User: The target is a HAD family hydrolase from Cyanophyceae: MSVTLLCQLPKGTVRFSNIAAVVFDKDGTLANSASYLHQLALERARQVAAIAPDLEAPLLRSFGSSAHQIQPQGLQAVGSRYENLIAAAAHLASYGYGWIAAREIAEQAFAEADRRFSPKAPFTPPLPGVIDLLQRLKTAGLALAVLSGDRTEEVQAFLATYQLAHFFRSAMGSDRLPAKPDPTPLKKICAELAIPPAQTVVIGDADADGLMAQRARAAGCIGVTWGWPQPPSLQYCTCTVNEPTQIQILPADQQGT

The starting binder is: MTEEEAYEAMFEIMLVADRPDATDEELEASIRALEKVLEKTDNPDVRHVIRIHIGRIEEKLAS

Folding the sequences together gives this model.
């Protein structure tokens, strides 16, 4: 029921003893959101450029997107839809539109772009190596859960679309609980699993995941960079790995009876 | 084909196939395009995803 998780790092190993549960973030950890966010940024800029052609390149720069990839700390990746919409409206206002008109143009462009990528789940497939990792963890007897900033319905749609629901004993979005890094959602998942936070590892690609794990008194957080073309800089995780194969599973230590 | 190239190809195909108004001809062409990506892809997780999309399109055609 419990195992040792091992992170193989260039400088050695990090061990998590007596682990019974793993809680995954979805976007950037299980799901390839970088390609989706990049293509959405391109389409949003293209829709604005249909009206204001000079704004395509400046918008992409403001979104934190190049022609080839998205920046993990940039506005599109980190910011809300509303924050991105206001940035686009500001460009339109600088171009010469009044604020009300600029906002309406940006909203129409964003709505059109959103329709091309709706529903979201088909455009955010599992990242390479993630299904193998889930299988290895399940085979080792670990309880698995998802905790995401998305709505619970969106988490469930992702798991259903890719036939991953059978790996997870719990799947939770941010619908009715404080968002990460508040520890409450993680504590709720641990209670549902009947496994204490001290036997639970969080796996995620954002500082919010690491800080949540610390605040919940979890065993730790494994930071992952494999969901982004440019690896994120993570400050609150116990360790950081670049590939799912760096996470290894060992039988529980007999010494700790 | 790299995993990134396969992912990009799938993304473009699904932009057509997931449209509510996609025709049966477009859906059938999308399956053939996904099968070509599958032939060029070695990673088991990526192959699983491609097969999922093929199955989803086949269900739409059967509706």
């Amino acid at each position: 029921m419990s195992v040792t998780l091992l992170c193989q790092l260039p400088k050695g190993t990090v061990r998590f003893s007596n682990i019974a549960a793993v809680v995954f973030d979805k976007d950037g950890t299980l799901a390839n959101s970088a390609s989706y966010l990049h293509q959405l940024a391109l389409e949003r800029a293209r829709q604005v450029a249909a009206i204001a052609p000079d704004l395509e390149a400046p918008l992409l720069r403001s979104f934190g997107s190049s022609a080839h990839q998205i920046q993990p700390q940039g506005l599109q990746a980190v910011g809300s839809r509303y924050e991105n919409l206001i940035a686009a409206a500001a460009h339109l206002a600088s171009y010469g539109y009044g604020w009300i008109a600029a906002r309406e143009i940006a909203e129409q462009a964003f709505a059109e772009a959103d329709r091309r990528f709706s529903p979201k789940a088909p455009f955010t497939p599992p990242l390479p190596g993630v299904i193998d990792l889930l299988q290895r963890l399940k085979t080792a007897g670990l309880a698995l859960a998802v905790l995401s900033g998305d709505r619970t319905e969106e988490v469930q749609a992702f798991l259903a679309t890719y036939q991953l629901a059978h790996f997870f004993r719990s799947a939770m979005g941010s619908d009715r609980l404080p968002a990460k890094p508040d520890p409450t959602p993680l504590k709720k998942i641990c209670a549902e699993l009947a496994i204490p936070p001290a036997q639970t590892v969080v796996i995620g690609d954002a500082d919010a995941d690491g800080l949540m794990a610390q605040r919940a008194r979890a065993a730790g957080c494994i930071g992952v960079t494999w969901g982004w073309p440019q690896p994120p800089s993570l400050q609150y995780c116990t360790c950081t790995v670049n590939e799912p194969t760096q996470i290894q599973i060992l039988p529980a230590d007999q010494q700790g009876t | 084909m790299t995993e990134e190239e396969a992912y990009e190809a799938m993304f473009e195909i699904m932009l057509v196939a997931d449209r509510p108004d996609a025709t049966d001809e477009e859906l059938e062409a999308s399956i053939r395009a996904l099968e070509k990506v599958l032939e060029k892809t070695d990673n088991p997780d990526v192959r699983h995803v491609i097969r999922i999309h093929i199955g989803r399109i086949e269900e739409k055609l059967a509706s």

All structures and binding effects here come from prediction, not laboratory tests.

Binder Phe11, in helix 1, rests against target Tyr36, Gln39, Phe117 and Phe123. Does F11W strengthen binding?

Advisor: No, predicted binding gets far weaker, with no reliable placement on the target. Tryptophan is probably too bulky for this largely aromatic pocket.

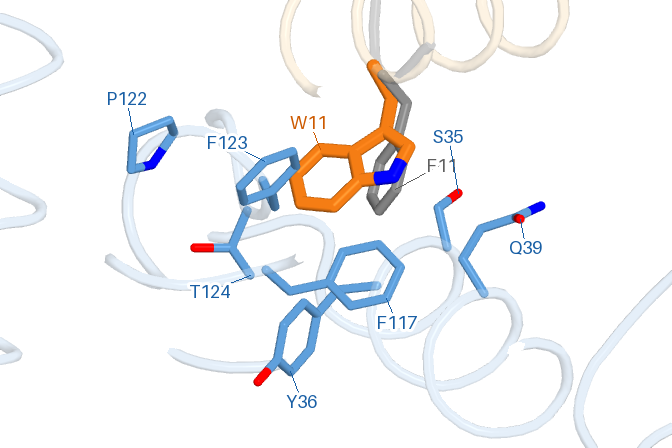
F11W overlaid on the parent pose near target Tyr36 and Phe117, with the old side chain gray, the new orange and target residues blue. Each close-up shows one of several predicted models, with close polar atoms joined by dashes; only those that persist from model to model count as bonds in the text.

User: Would F11V, in the same pocket, be preferred over the parent sequence?

Advisor: No, neither is predicted to bind better. Valine keeps only target Gln39, while binder His53 gains a hydrogen bond to target Tyr162 and binder His48 loses one. A branched hydrophobic group apparently suffices.

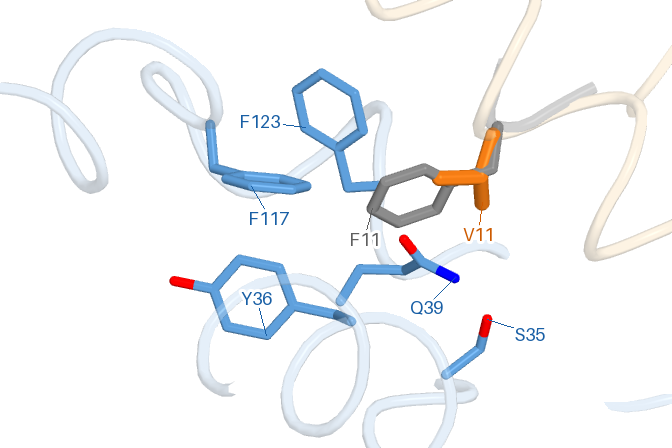
F11V near target Tyr36, Gln39 and Phe123.

User: In helix 3, binder Arg51 has no lasting contact and Arg56 touches target Pro122. How would R51K/R56V change engagement?

Advisor: It greatly weakens predicted engagement, leaving the pose uncertain. Valine may lack the reach needed at position 56, but neither change is assessed alone.

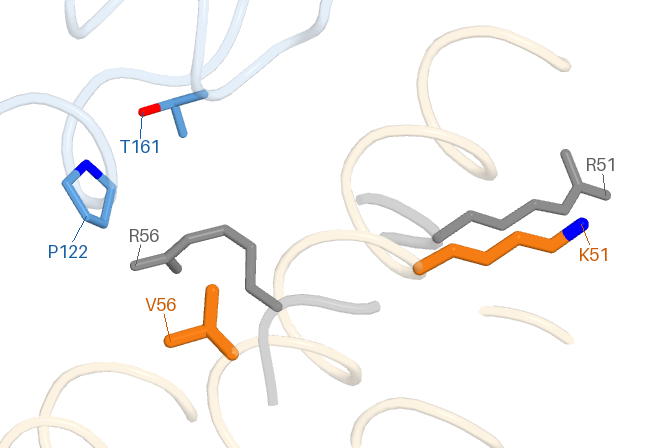
R51K/R56V with target Pro122 and Thr161.

User: Binder Tyr7 meets target Asn32 and Pro125, and binder Val49 meets target Pro125, Pro126 and Tyr162. How does Y7L/V49R change affinity?

Advisor: It is predicted to lower it sharply, and no dependable complex emerges. Arginine may crowd a nonpolar patch, though losing the tyrosine could also matter.

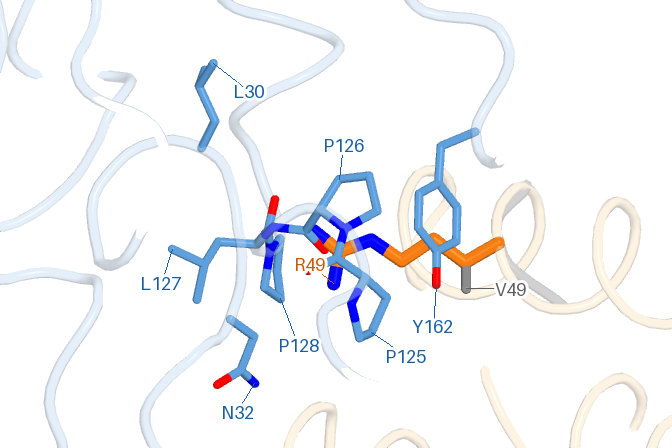
V49R overlaid on the parent pose near target Pro125, Pro126 and Tyr162.

User: Binder Leu15 lies against target Phe117 and Phe123. Does L15G strengthen binding?

Advisor: No, modelled binding gets much weaker, with no clear pose. Glycine likely uncovers both rings and may loosen helix 1.

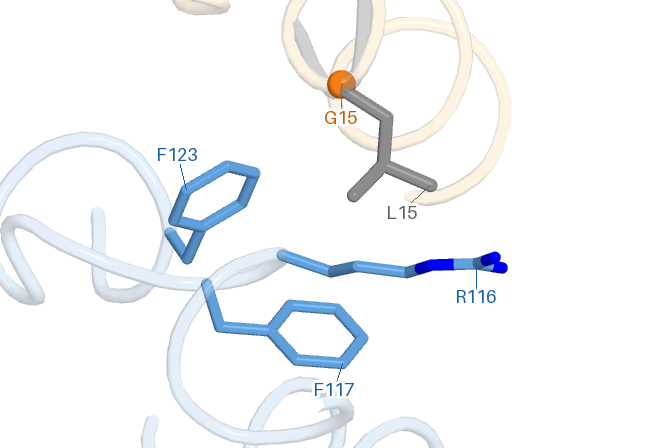
L15G overlaid on the parent pose near target Phe117 and Phe123.

User: Would V49K alone, beside target Pro125, Pro126 and Tyr162, be preferred?

Advisor: No, the parent sequence is predicted to bind far better. The variant cannot be placed reliably, which suggests that a long, charged side chain fits poorly against these rings.

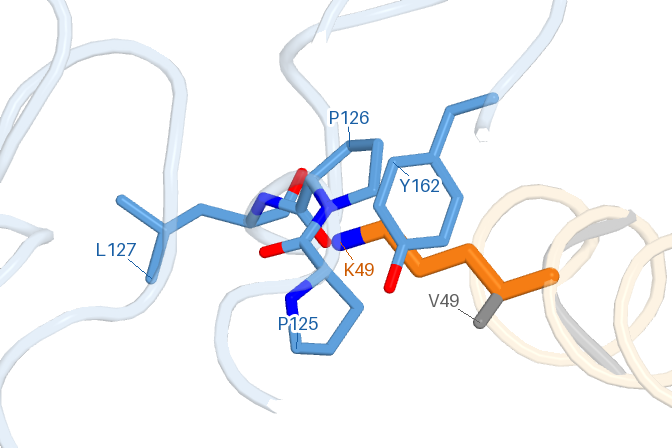
V49K overlaid on the parent pose near target Pro125 and Tyr162.

User: How would F11A, back in the target's aromatic pocket, change engagement?

Advisor: It weakens computed engagement severely, and the pose is unresolved. Alanine probably falls below the hydrophobic bulk that valine still supplies.

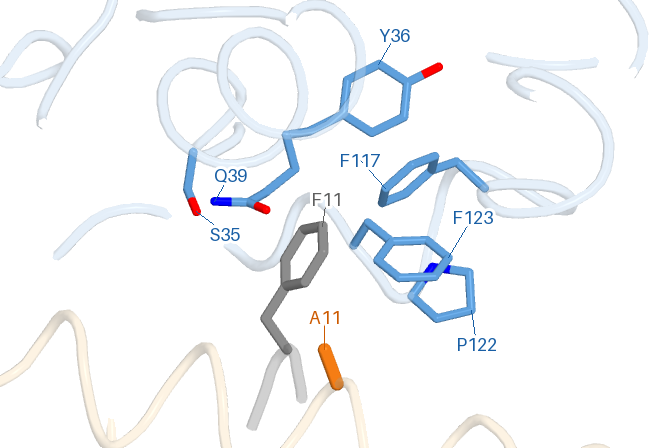
F11A near target Tyr36, Phe117 and Phe123.

User: Binder Phe11 occupies that pocket, while Ile52 touches target Tyr162 and Gln163. How does F11N/I52V change affinity?

Advisor: Expected affinity drops steeply, without a trustworthy pose. Polar asparagine plausibly suits the pocket poorly, but its effect cannot be separated from shortening Ile52.

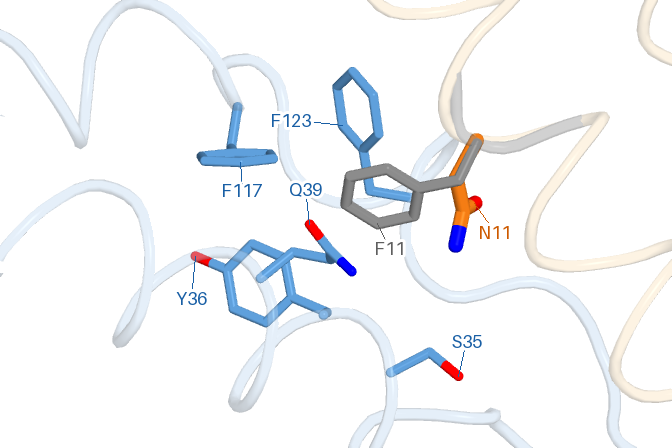
F11N overlaid on the parent pose near target Tyr36 and Phe123.

User: Binder Asp45, in helix 3, hydrogen-bonds to the backbone of target Gly129, Val130 and Ile131. Does D45Y strengthen binding?

Advisor: No, predicted binding gets weaker. Tyrosine touches target Ile131 and Asp132 but makes none of those bonds, and binder Tyr7, Val46 and His48 lose contacts. A compact carboxylate seems better suited to the backbone amides here.

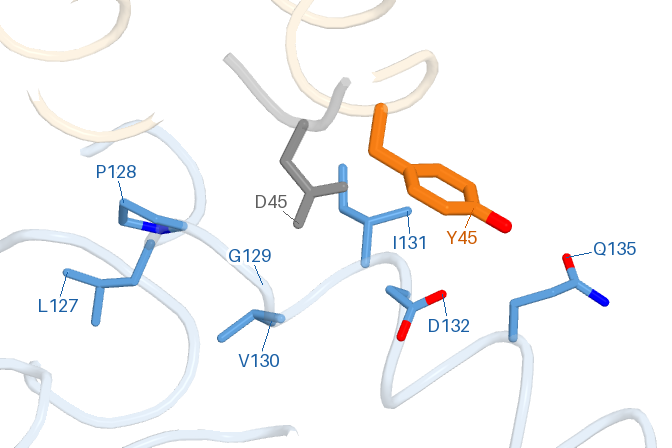
D45Y near target Gly129, Ile131 and Asp132.

User: Binder His48 touches target Ile131 and hydrogen-bonds to the target backbone at Tyr162. Would H48Y be preferred?

Advisor: Yes, it is predicted to bind better and becomes the parent sequence. Tyrosine keeps both interactions, and binder Asp45 gains contact with target Pro128. The larger ring may cover the isoleucine more fully.

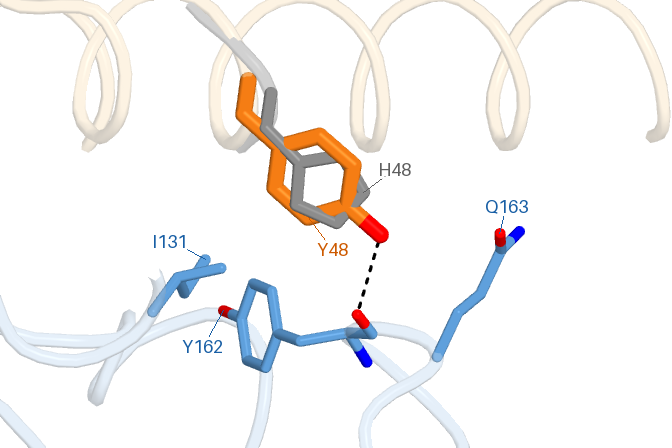
H48Y near target Ile131 and Tyr162.

User: Binder Val49 now sits against target Pro125 and Pro126. How would V49A change engagement?

Advisor: It leaves predicted engagement about unchanged, so valine stays. Alanine only grazes target Pro125 and Tyr162. New hydrogen bonds from binder His53 to target Pro122 and Tyr162 may offset those that binder Asp45 loses.

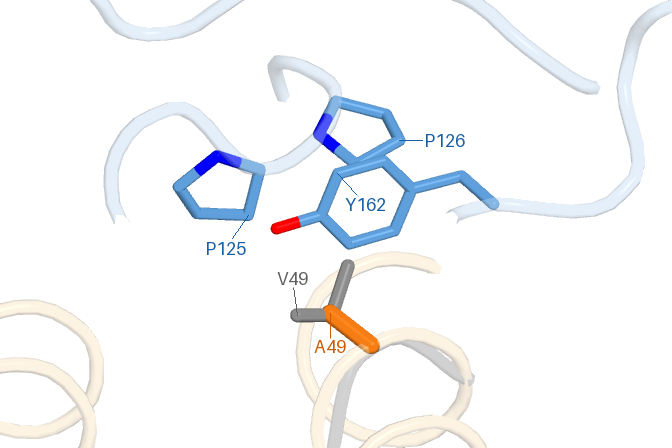
V49A near target Pro125, Pro126 and Tyr162.

User: Binder Glu12, in helix 1, just brushes target Gln39. How does E12F change affinity?

Advisor: It raises predicted affinity and is carried forward. Phenylalanine settles against that glutamine, probably burying more surface. Binder Phe11 also gains target Ser35, while binder Leu15 loses target Arg116.

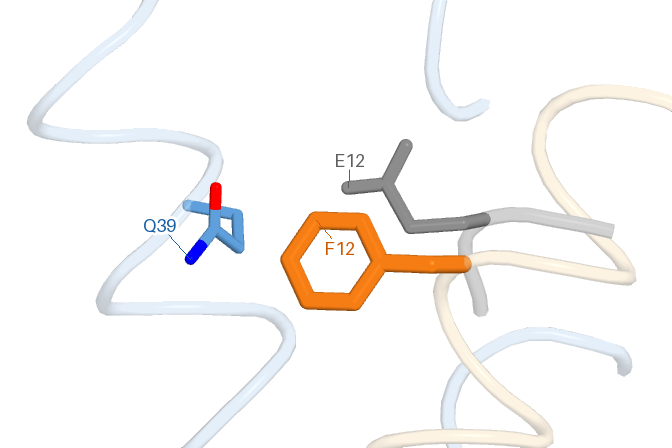
E12F beside target Gln39.

User: Binder Tyr7 now contacts target Asn32, Pro125, Pro126 and Pro128, and hydrogen-bonds to the Pro126 backbone. Does Y7M strengthen binding?

Advisor: No, computed binding stays about the same, and tyrosine remains. Methionine loses target Pro126 but keeps the rest, while binder Val49 gains target Tyr162. The hydrogen bond appears dispensable.

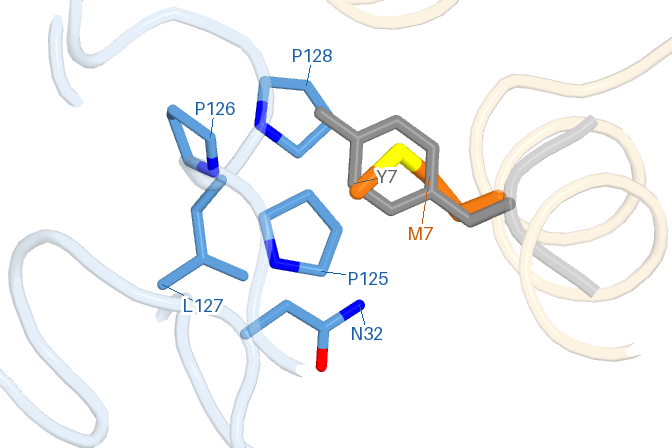
Y7M near target Asn32, Pro125 and Pro128.

User: At this step, binder Asp45 bonds to target Gly129 and touches Ile131, and binder Arg56 meets target Pro122. Would D45F/R56W be preferred?

Advisor: No, the parent sequence is expected to bind far better. The variant finds no convincing pose. Losing the backbone bond may hurt, as with D45Y, but the tryptophan could contribute too.

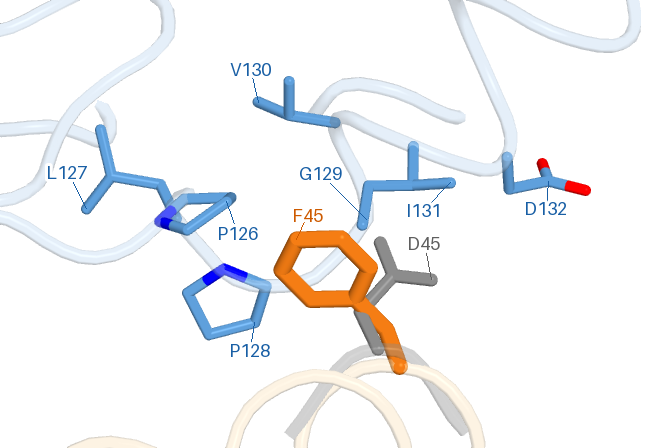
D45F overlaid on the parent pose near target Gly129 and Ile131.

User: In helix 1, binder Glu3 touches target Pro128, and binder Asp18 touches target Pro122. How would E3V/D18T change engagement?

Advisor: It strengthens predicted engagement, and both changes join the parent sequence. Valine hardly reaches its proline, while threonine keeps its own and adds target Phe123. Binder Arg56 moves from target Pro122 to Thr161, and binder Val49 loses target Pro126. Shedding charge beside nonpolar rings may help, though neither change can be credited alone.

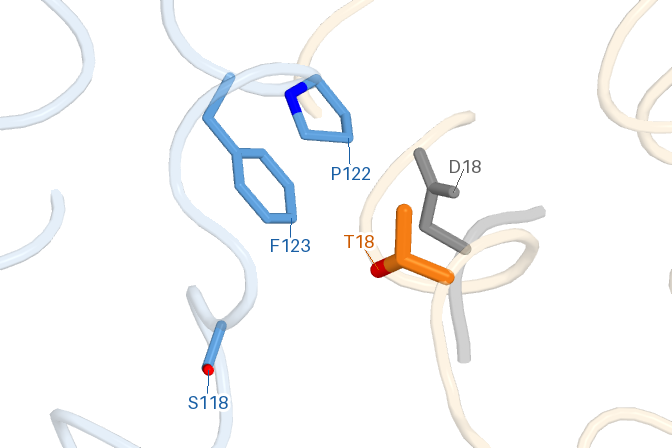
D18T near target Pro122 and Phe123.

User: Binder Arg19 sits in a loop without persistent target contact. How does R19D change affinity?

Advisor: It leaves predicted affinity about unchanged and is not kept. Aspartate finds no stable partner either, which probably explains why reversing the charge matters little.

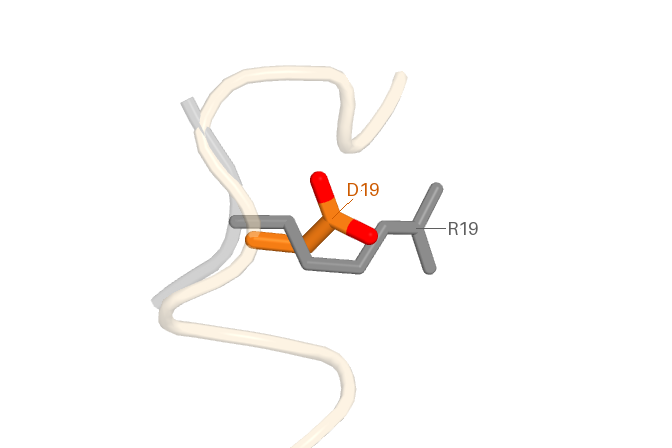
R19D, with no target residue close enough to show.

User: Binder Tyr48 contacts target Ile131 and bonds to the target backbone at Tyr162. Does Y48R strengthen binding?

Advisor: No, modelled binding stays about the same, so tyrosine is retained. Arginine preserves both interactions, perhaps because it also pairs a nonpolar stretch with a hydrogen-bond donor. Histidine makes them too, so these contacts alone do not explain tyrosine's edge over it.

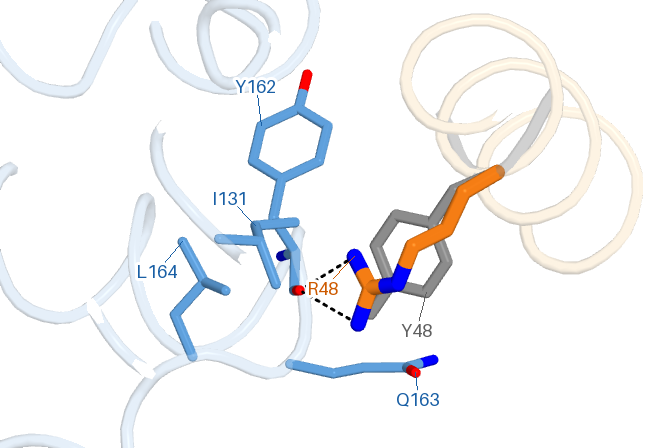
Y48R near target Ile131 and Tyr162.

User: Which design ranks best overall?

Advisor: The one carrying E3V/E12F/D18T/H48Y, which is predicted to bind far better than the start: MTVEEAYEAMFFIMLVATRPDATDEELEASIRALEKVLEKTDNPDVRYVIRIHIGRIEEKLAS

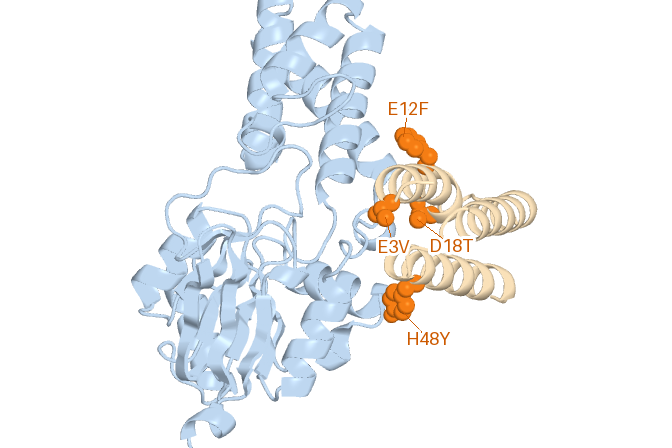
The final complex, with the target pale blue, the binder pale orange and the E3V/E12F/D18T/H48Y side chains as orange spheres.

User: What does this target want from a binder?

Advisor: On binder helix 1, the predictions favor hydrophobic cover for target Tyr36, Gln39, Phe117 and Phe123, supplied by binder Phe11, Phe12 and Leu15. Position 11 also accepts valine, and position 7 takes tyrosine or methionine against the target's proline-rich loop. Uncharged Val3 and Thr18 are favored as a pair.

On binder helix 3, they favor Asp45 for bonding to the target backbone at Gly129, tyrosine or arginine at 48 to span target Ile131 and Tyr162, and a small nonpolar residue at 49. Binder Ile52, His53 and Arg56 complete the interface, though no step isolates their needs.

They argue against tryptophan or alanine at 11, glycine at 15, tyrosine at 45 and lysine at 49. Asparagine at 11, phenylalanine at 45, arginine at 49 and replacements of Arg56 are also suspect, but only on the evidence of paired changes.